User: The target is the anaerobic ribonucleoside-triphosphate reductase-activating protein from Exiguobacterium: MRLLQILADSVVDGPGLRTVVFFAGCPHHCPGCHNPDSWAVEGGEDCSVEQVIEQIQQMGSYRVTISGGEPFLQQQALSELVHALTGYDIYLFTGYRLEQLLDDTQARQILSQVDCLIDGRYIQRLHDHSLAIRGSTNQRIFNREQLQLILE

The starting design is a 79-residue minibinder: VSELEKKAEKLIEKLAEEFKEELKKNEDEDEDEAFSRAESEVFKDIEDEDAHILMIGVVAYLKGDYEKAYKYAKKILNR

Predicted structure:
Amino acid sequence: MRLLQILADSVVDGPGLRTVVFFAGCPHHCPGCHNPDSWAVEGGEDCSVEQVIEQIQQMGSYRVTISGGEPFLQQQALSELVHALTGYDIYLFTGYRLEQLLDDTQARQILSQVDCLIDGRYIQRLHDHSLAIRGSTNQRIFNREQLQLILE
Amino acid sequence: VSELEKKAEKLIEKLAEEFKEELKKNEDEDEDEAFSRAESEVFKDIEDEDAHILMIGVVAYLKGDYEKAYKYAKKILNR
Repeated sequence: MRLLQILADSVVDGPGLRTVVFFAGCPHHCPGCHNPDSWAVEGGEDCSVEQVIEQIQQMGSYRVTISGGEPFLQQQALSELVHALTGYDIYLFTGYRLEQLLDDTQARQILSQVDCLIDGRYIQRLHDHSLAIRGSTNQRIFNREQLQLILE
Repeated sequence: VSELEKKAEKLIEKLAEEFKEELKKNEDEDEDEAFSRAESEVFKDIEDEDAHILMIGVVAYLKGDYEKAYKYAKKILNR
């Protein structure tokens, strides 16, 4: 898988101290994007799932946030990572709307294994500094209970 | 057709029509901006948990997947 970074002990990417996995590659190209360097998948480094899991385990938290560019550009790698994180509390960010993912069988399988989805691309003119984990008001939060109801 | 199913059909059809009308109101928006604004306006009096699930049903309805659309509305009406 192509990753930009694995960040330990984040307090801004979900509840608690979290390990954050930043995927390389993004198709959204949002105006005002905070990290345009994430758009090219070539900007990341090659990592095996085993290497990523070992690093996450060494960082000590059972709370993981998956973000970056767009994790669904590397959907097979995302699927393998989420499966290997069984027992972790998983937050997933995507620039897609959930409605765009629900007809894809593999995407549905990934979503069934996460504890929280934050969907929607960053929209600069909808930016709100008061939001806890969202950057703009268009973004939506779906907890595990909601995801399970939606995916039935 | 059960009473629940009739209520689900009416709810989704109303929300889908309102959503279509809201999408048209601002020509300067890109697709994501228009979607977000229209969702917010149509569901302004509905709790976010219910609104997001009903919005999935609305999109299914607008794609012509009526069975799926009404299923989501029934999930909300039944809880």

Where do they meet?

Model: Acidic residues in and just before binder helix 2 pair with target Arg97, Arg121, Arg125 and Arg140. Helices 3 and 4 cover target Leu102, Phe142, Leu149 and Ile150, while binder lysines reach target Asp103 and Glu152. Every structure and effect on binding here is computed, not measured.

User: What happens with the binder mutations Asp32→Trp, Met55→Tyr and Lys75→Arg?

Model: Asp32 in helix 2 pairs with target Arg97 and Arg121, Met55 in helix 3 grazes target Glu99 and Arg140, and Lys75 in helix 4 holds target Leu149 and Glu152. The candidate ranks far worse and has no reliable pose. Losing the aspartate's charge may contribute, but the effects cannot be separated.

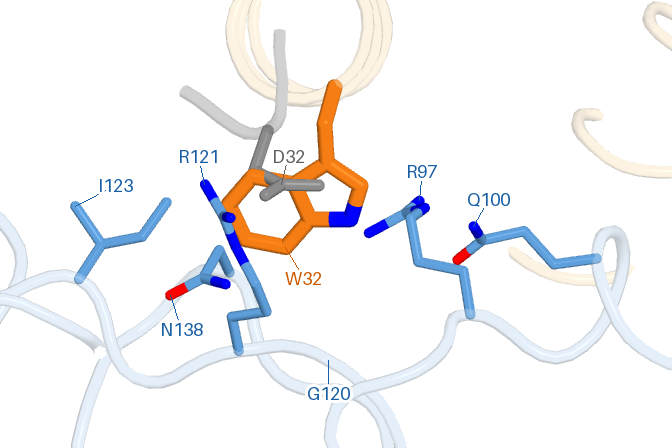
Asp32→Trp near target Arg97 and Arg121, with the old side chain gray, the new one orange and target residues blue. These views use one predicted model apiece and draw its polar contacts as dashes; the text follows the consensus of the predictions, so the two can differ.

User: What about Glu31→Gly with His52→Phe?

Model: Glu31 in helix 2 forms a salt bridge with target Arg97, and His52 in helix 3 rests on target Arg140 and Phe142. The pair is expected to reduce affinity. Phe52 keeps those contacts, so the likelier cause is glycine, which drops the bridge and may loosen the helix.

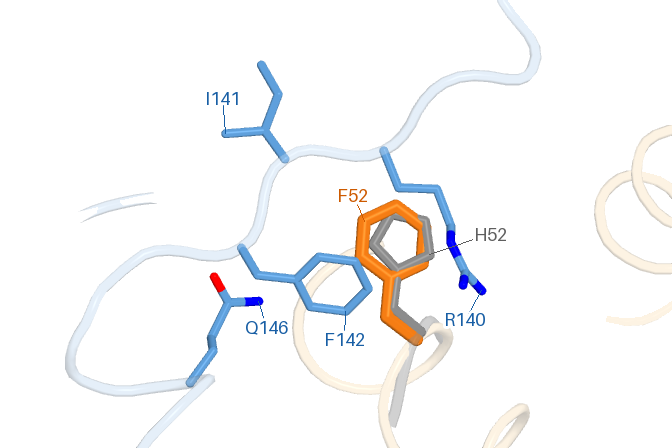
His52→Phe beside target Arg140 and Phe142.

User: And Glu29→Leu with His52→Gln?

Model: Loop residue Glu29 only brushes target Arg125, while His52 lies against target Arg140 and Phe142. This ranks far worse. No dependable pose emerges, so contacts cannot explain why.

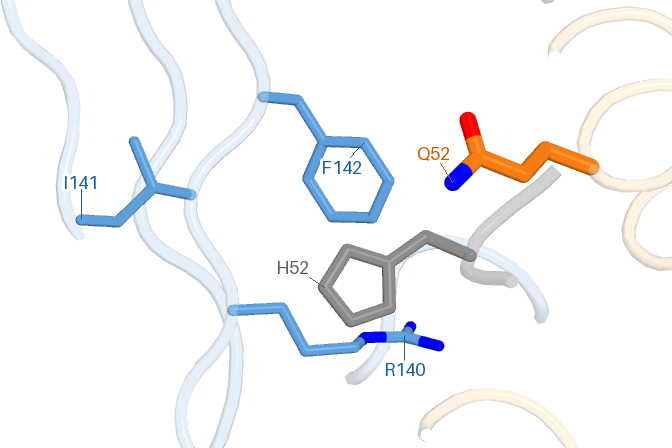
His52→Gln laid onto the earlier pose, near target Arg140 and Phe142.

User: How do Asp32→Tyr and Tyr72→Trp fare?

Model: Asp32 bridges target Arg97 and Arg121, and Tyr72 in helix 4 touches target Ile150 and hydrogen-bonds to its backbone. These mutations are expected to reduce affinity greatly. Trp72 keeps only the packing. Tyr32 lies against both arginines and target Ile123, but the salt bridges from binder positions 30 to 32 vanish. Aromatic packing seems a poor substitute for that charge network.

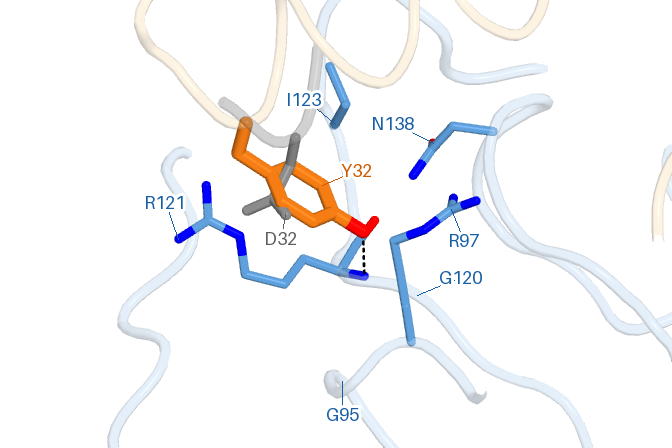
Asp32→Tyr among target Arg97, Arg121 and Ile123.

User: What of Ala8→Ile and Met55→Glu?

Model: Ala8 in helix 1 has no lasting target contact, and Met55 skims target Glu99 and Arg140. The candidate ranks worse. Glu55 pairs with target Arg97 and Arg140 but sits near the like-charged Glu99, while binder Glu31 and Asp32 lose their bridges to Arg97. Repulsion and competition may outweigh the new pairings.

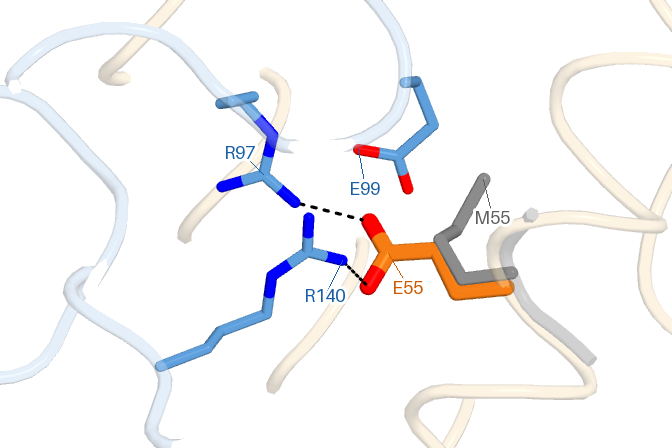
Met55→Glu with target Arg97, Glu99 and Arg140.

User: And Glu39→Leu with His52→Tyr?

Model: Glu39 in helix 2 pairs with target Arg140, and His52 touches that arginine and target Phe142. The ranking is about level, so the starting design stays. Tyr52 preserves the packing, while Leu39 hardly reaches Arg140. That bridge may be dispensable, unless tyrosine compensates.

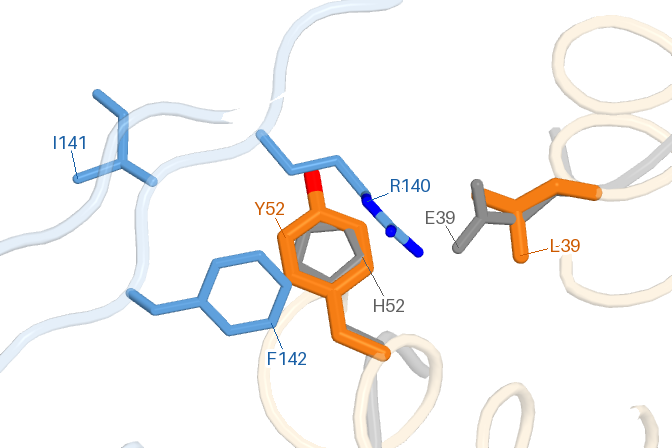
His52→Tyr and Glu39→Leu near target Arg140 and Phe142.

User: What do Glu33→Gln and His52→Trp do?

Model: Glu33 in helix 2 lies against target Ile123 and Arg125, pairing with the latter, and His52 covers target Arg140 and Phe142. Together they are expected to reduce affinity. Trp52 adds target Ile141, but Gln33 loses Arg125 and binder Ser36 leaves target Asn138. The missing charge is a plausible cause, as is tryptophan's bulk.

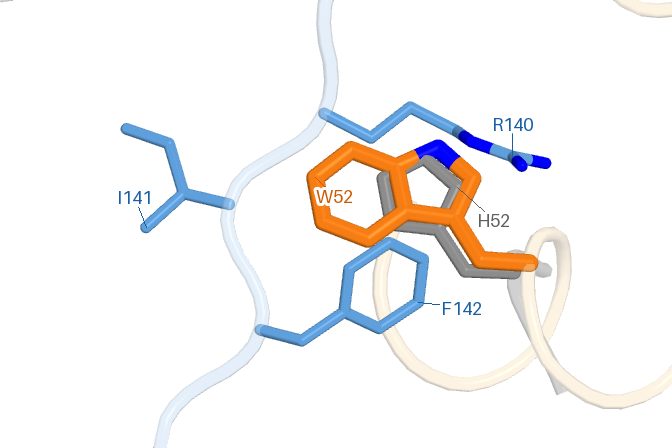
His52→Trp against target Arg140, Ile141 and Phe142.

User: How about Phe35→Tyr, Glu39→Asp and Ile56→Lys?

Model: In helix 2, Phe35 leans on target Arg97 and Glu39 pairs with target Arg140. Ile56 in helix 3 nestles among target Glu99, Leu102 and Ile150. This candidate ranks far worse and cannot be placed reliably. A charge in that largely hydrophobic patch is one suspect.

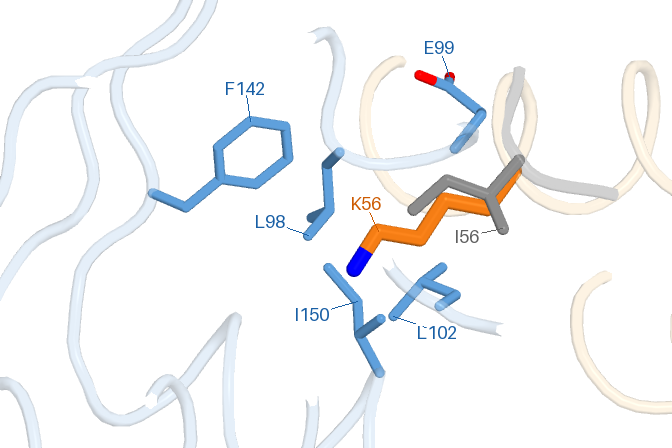
Ile56→Lys laid onto the earlier pose, near target Glu99, Leu102 and Ile150.

User: And Asp48→Glu with Met55→Ala?

Model: Both sit in helix 3, where Asp48 has no stable target contact and Met55 grazes target Glu99 and Arg140. The candidate ranks better and becomes the best design so far. Neither position gains a contact, but binder Phe35 now reaches target Glu99, perhaps because alanine leaves room.

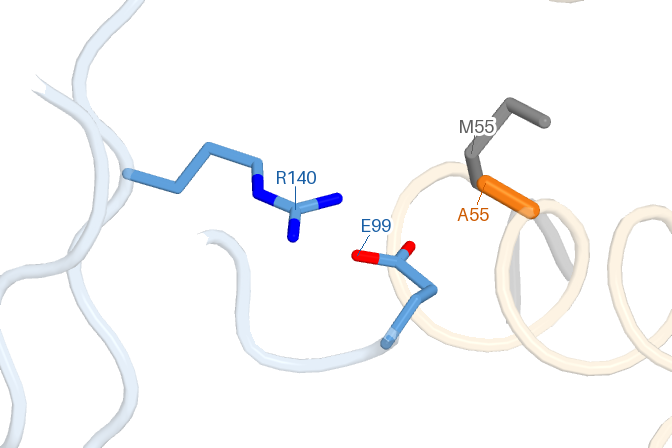
Met55→Ala near target Glu99 and Arg140.

User: On that design, what about Glu33→Asp and Tyr72→Ser?

Model: Glu33 engages target Ile123 and Arg125, and Tyr72 holds target Ile150. The pair is expected to reduce affinity sharply. Asp33 keeps the salt bridge, though not the packing on Arg125, whereas Ser72 has no persistent contact. Lost hydrophobic contact at position 72 probably matters more.

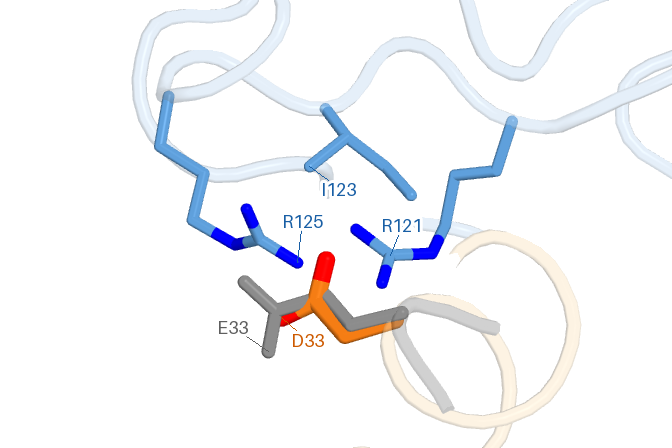
Glu33→Asp beside target Ile123 and Arg125.

User: What comes of Ile56→Val and Tyr72→Leu?

Model: Ile56 touches target Glu99, Leu102 and Ile150, and Tyr72 packs and hydrogen-bonds with that same Ile150. These mutations are expected to enhance affinity, and both carry forward. Val56 keeps Glu99 and Ile150, Leu72 moves to target Leu149, and helix 3 gains hydrogen bonds to target Gln146 and Glu99. Smaller hydrophobic side chains may let the helices settle better, and tyrosine's hydrogen bond appears unnecessary.

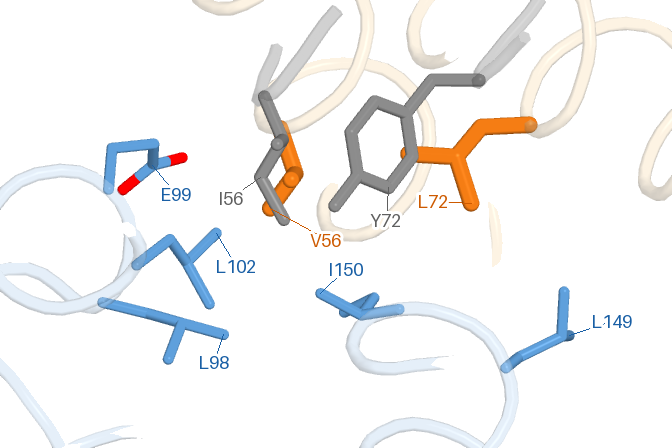
Ile56→Val and Tyr72→Leu with target Glu99, Leu149 and Ile150.

User: And Lys68→Tyr with Leu72→Trp?

Model: Lys68 in helix 4 bonds to the backbone of target Ile150, close to the like charge of target Arg108, and Leu72 rests on target Leu149. The result ranks far worse. Tyr68 retains the bond and Trp72 touches both Leu149 and Ile150, so contacts do not explain the drop. Both Trp72 candidates fare poorly, hinting at excess bulk.

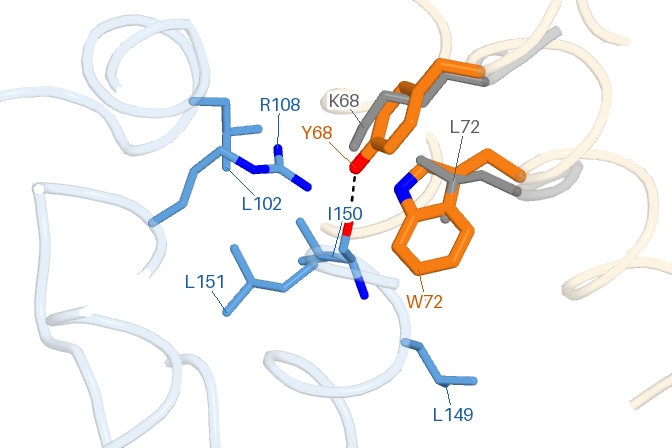
Lys68→Tyr and Leu72→Trp near target Arg108, Leu149 and Ile150.

User: How do Glu49→Ile and Val56→Met compare?

Model: Glu49 in helix 3 contacts target Gln146, partly through a backbone hydrogen bond, and Val56 meets target Glu99 and Ile150. This ranks worse than the best design so far. Ile49 adds target Phe142 and Met56 spreads onto target Leu98, Leu102 and Phe142, yet hydrogen bonds from binder positions 49, 63 and 68 disappear. The longer methionine may shift the helices.

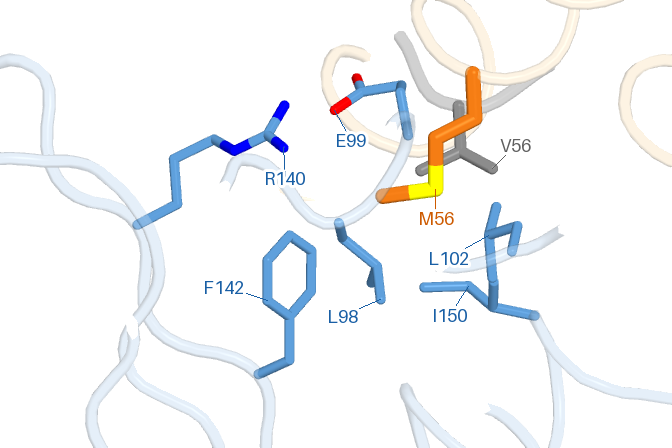
Val56→Met among target Leu98, Leu102, Phe142 and Ile150.

User: What about Val56→Lys and Lys63→Asn?

Model: Val56 sits against target Glu99 and Ile150. Lys63, also in helix 3, bonds to that glutamate's backbone and pairs with target Asp103. The mutations are expected to reduce affinity greatly, and no trustworthy pose results. Lysine at 56 again looks unsuitable, though removing the Lys63 bridge may contribute.

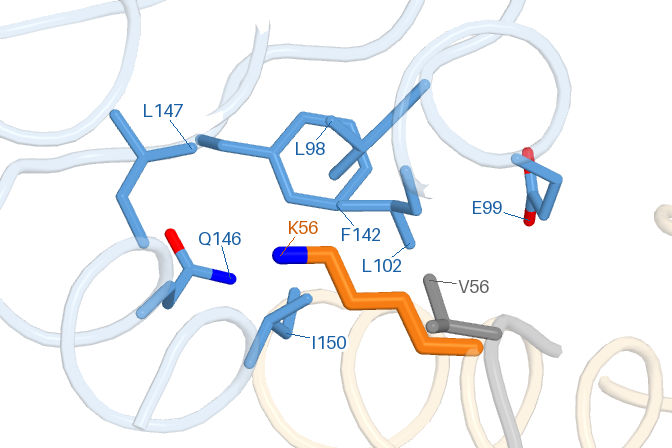
Val56→Lys laid onto the earlier pose, near target Leu98, Leu102 and Ile150.

User: And His52→Gln with Val56→Ala?

Model: His52 contacts target Arg140 and Phe142, and Val56 contacts target Glu99 and Ile150. Predicted affinity is essentially unchanged, and neither mutation is kept. Ala56 retains only Ile150, while Gln52 keeps its packing and bonds to the backbone of target Ile141, possibly compensating. Glutamine alone therefore seems unlikely to explain its earlier result with Leu29.

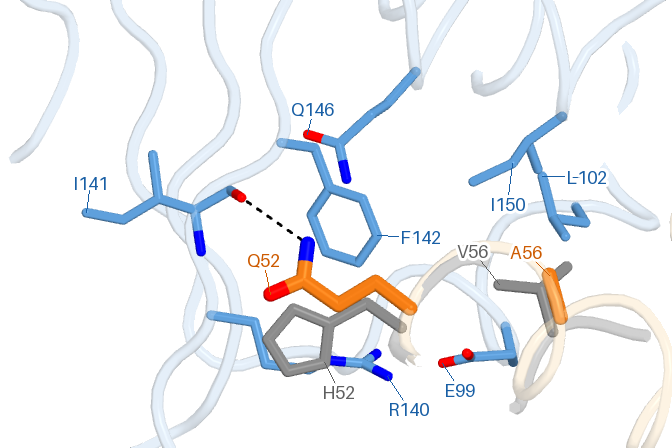
His52→Gln and Val56→Ala near target Ile141, Phe142 and Ile150.

User: What happens with Val1→Met, Leu15→Ser and Lys71→Arg?

Model: Neither terminal Val1 nor Leu15 in helix 1 holds the target, while Lys71 in helix 4 makes a salt bridge and a hydrogen bond with target Glu152. The candidate ranks better, so all three carry forward. Arg71 keeps those interactions, packs against Glu152 and bonds to the backbone of target Leu149. Binder Glu48 also pairs with target Arg134, though binder Lys75 loses its bridge. Arginine's broader hydrogen bonding may help, but its effect is not isolated.

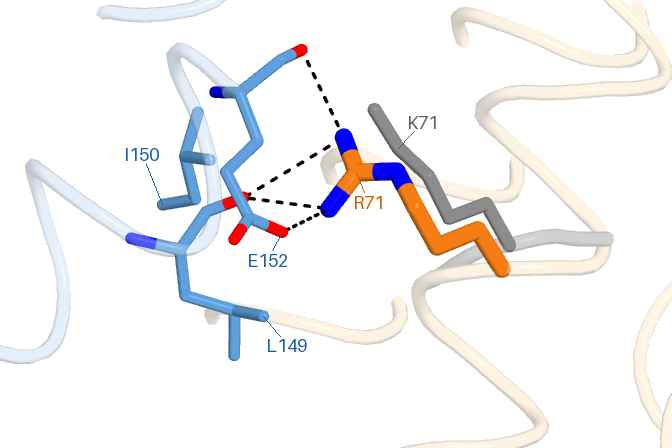
Lys71→Arg beside target Leu149 and Glu152.

User: And His52→Asp with Arg71→Lys?

Model: His52 lies on target Arg140 and Phe142, and Arg71 engages target Leu149 and Glu152. This ranks about the same and is not adopted. Asp52 keeps the packing, and Lys71 makes both backbone bonds and the bridge, suggesting arginine is not essential.

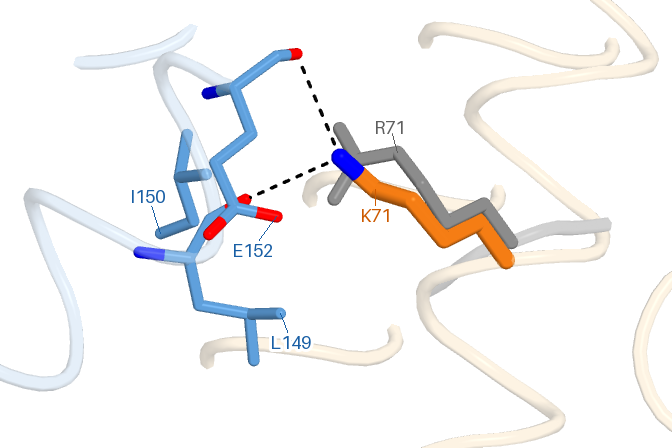
Arg71→Lys beside target Leu149 and Glu152.

User: Which design is best overall?

Model: It carries Val1→Met, Leu15→Ser, Asp48→Glu, Met55→Ala, Ile56→Val, Lys71→Arg and Tyr72→Leu, and ranks far better than the start, with a confidently predicted interface: MSELEKKAEKLIEKSAEEFKEELKKNEDEDEDEAFSRAESEVFKDIEEEDAHILAVGVVAYLKGDYEKAYRLAKKILNR

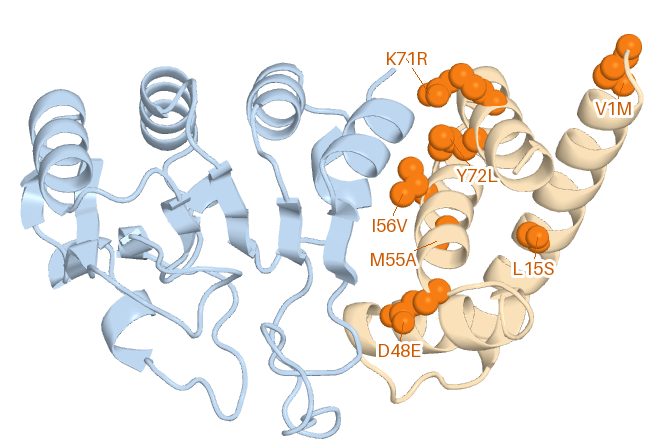
The final complex, with the target pale blue, the binder pale orange and the changed side chains as orange spheres.

User: What does this target want from a binder?

Model: The predictions favor acidic residues at binder positions 30 to 33, facing target Arg97, Arg121 and Arg125. They also favor modest hydrophobic side chains, Val56 and Leu72, against target Ile150 and Leu149, with a small residue at 55. Positive charges at binder positions 63 and 71 complement target Asp103 and Glu152, while position 52 can cover target Arg140 and Phe142 with varied side chains.

They disfavor aromatics at binder position 32, glutamate at 55, lysine at 56, and tryptophan or serine at 72. Because every candidate combines mutations, these preferences remain inferences.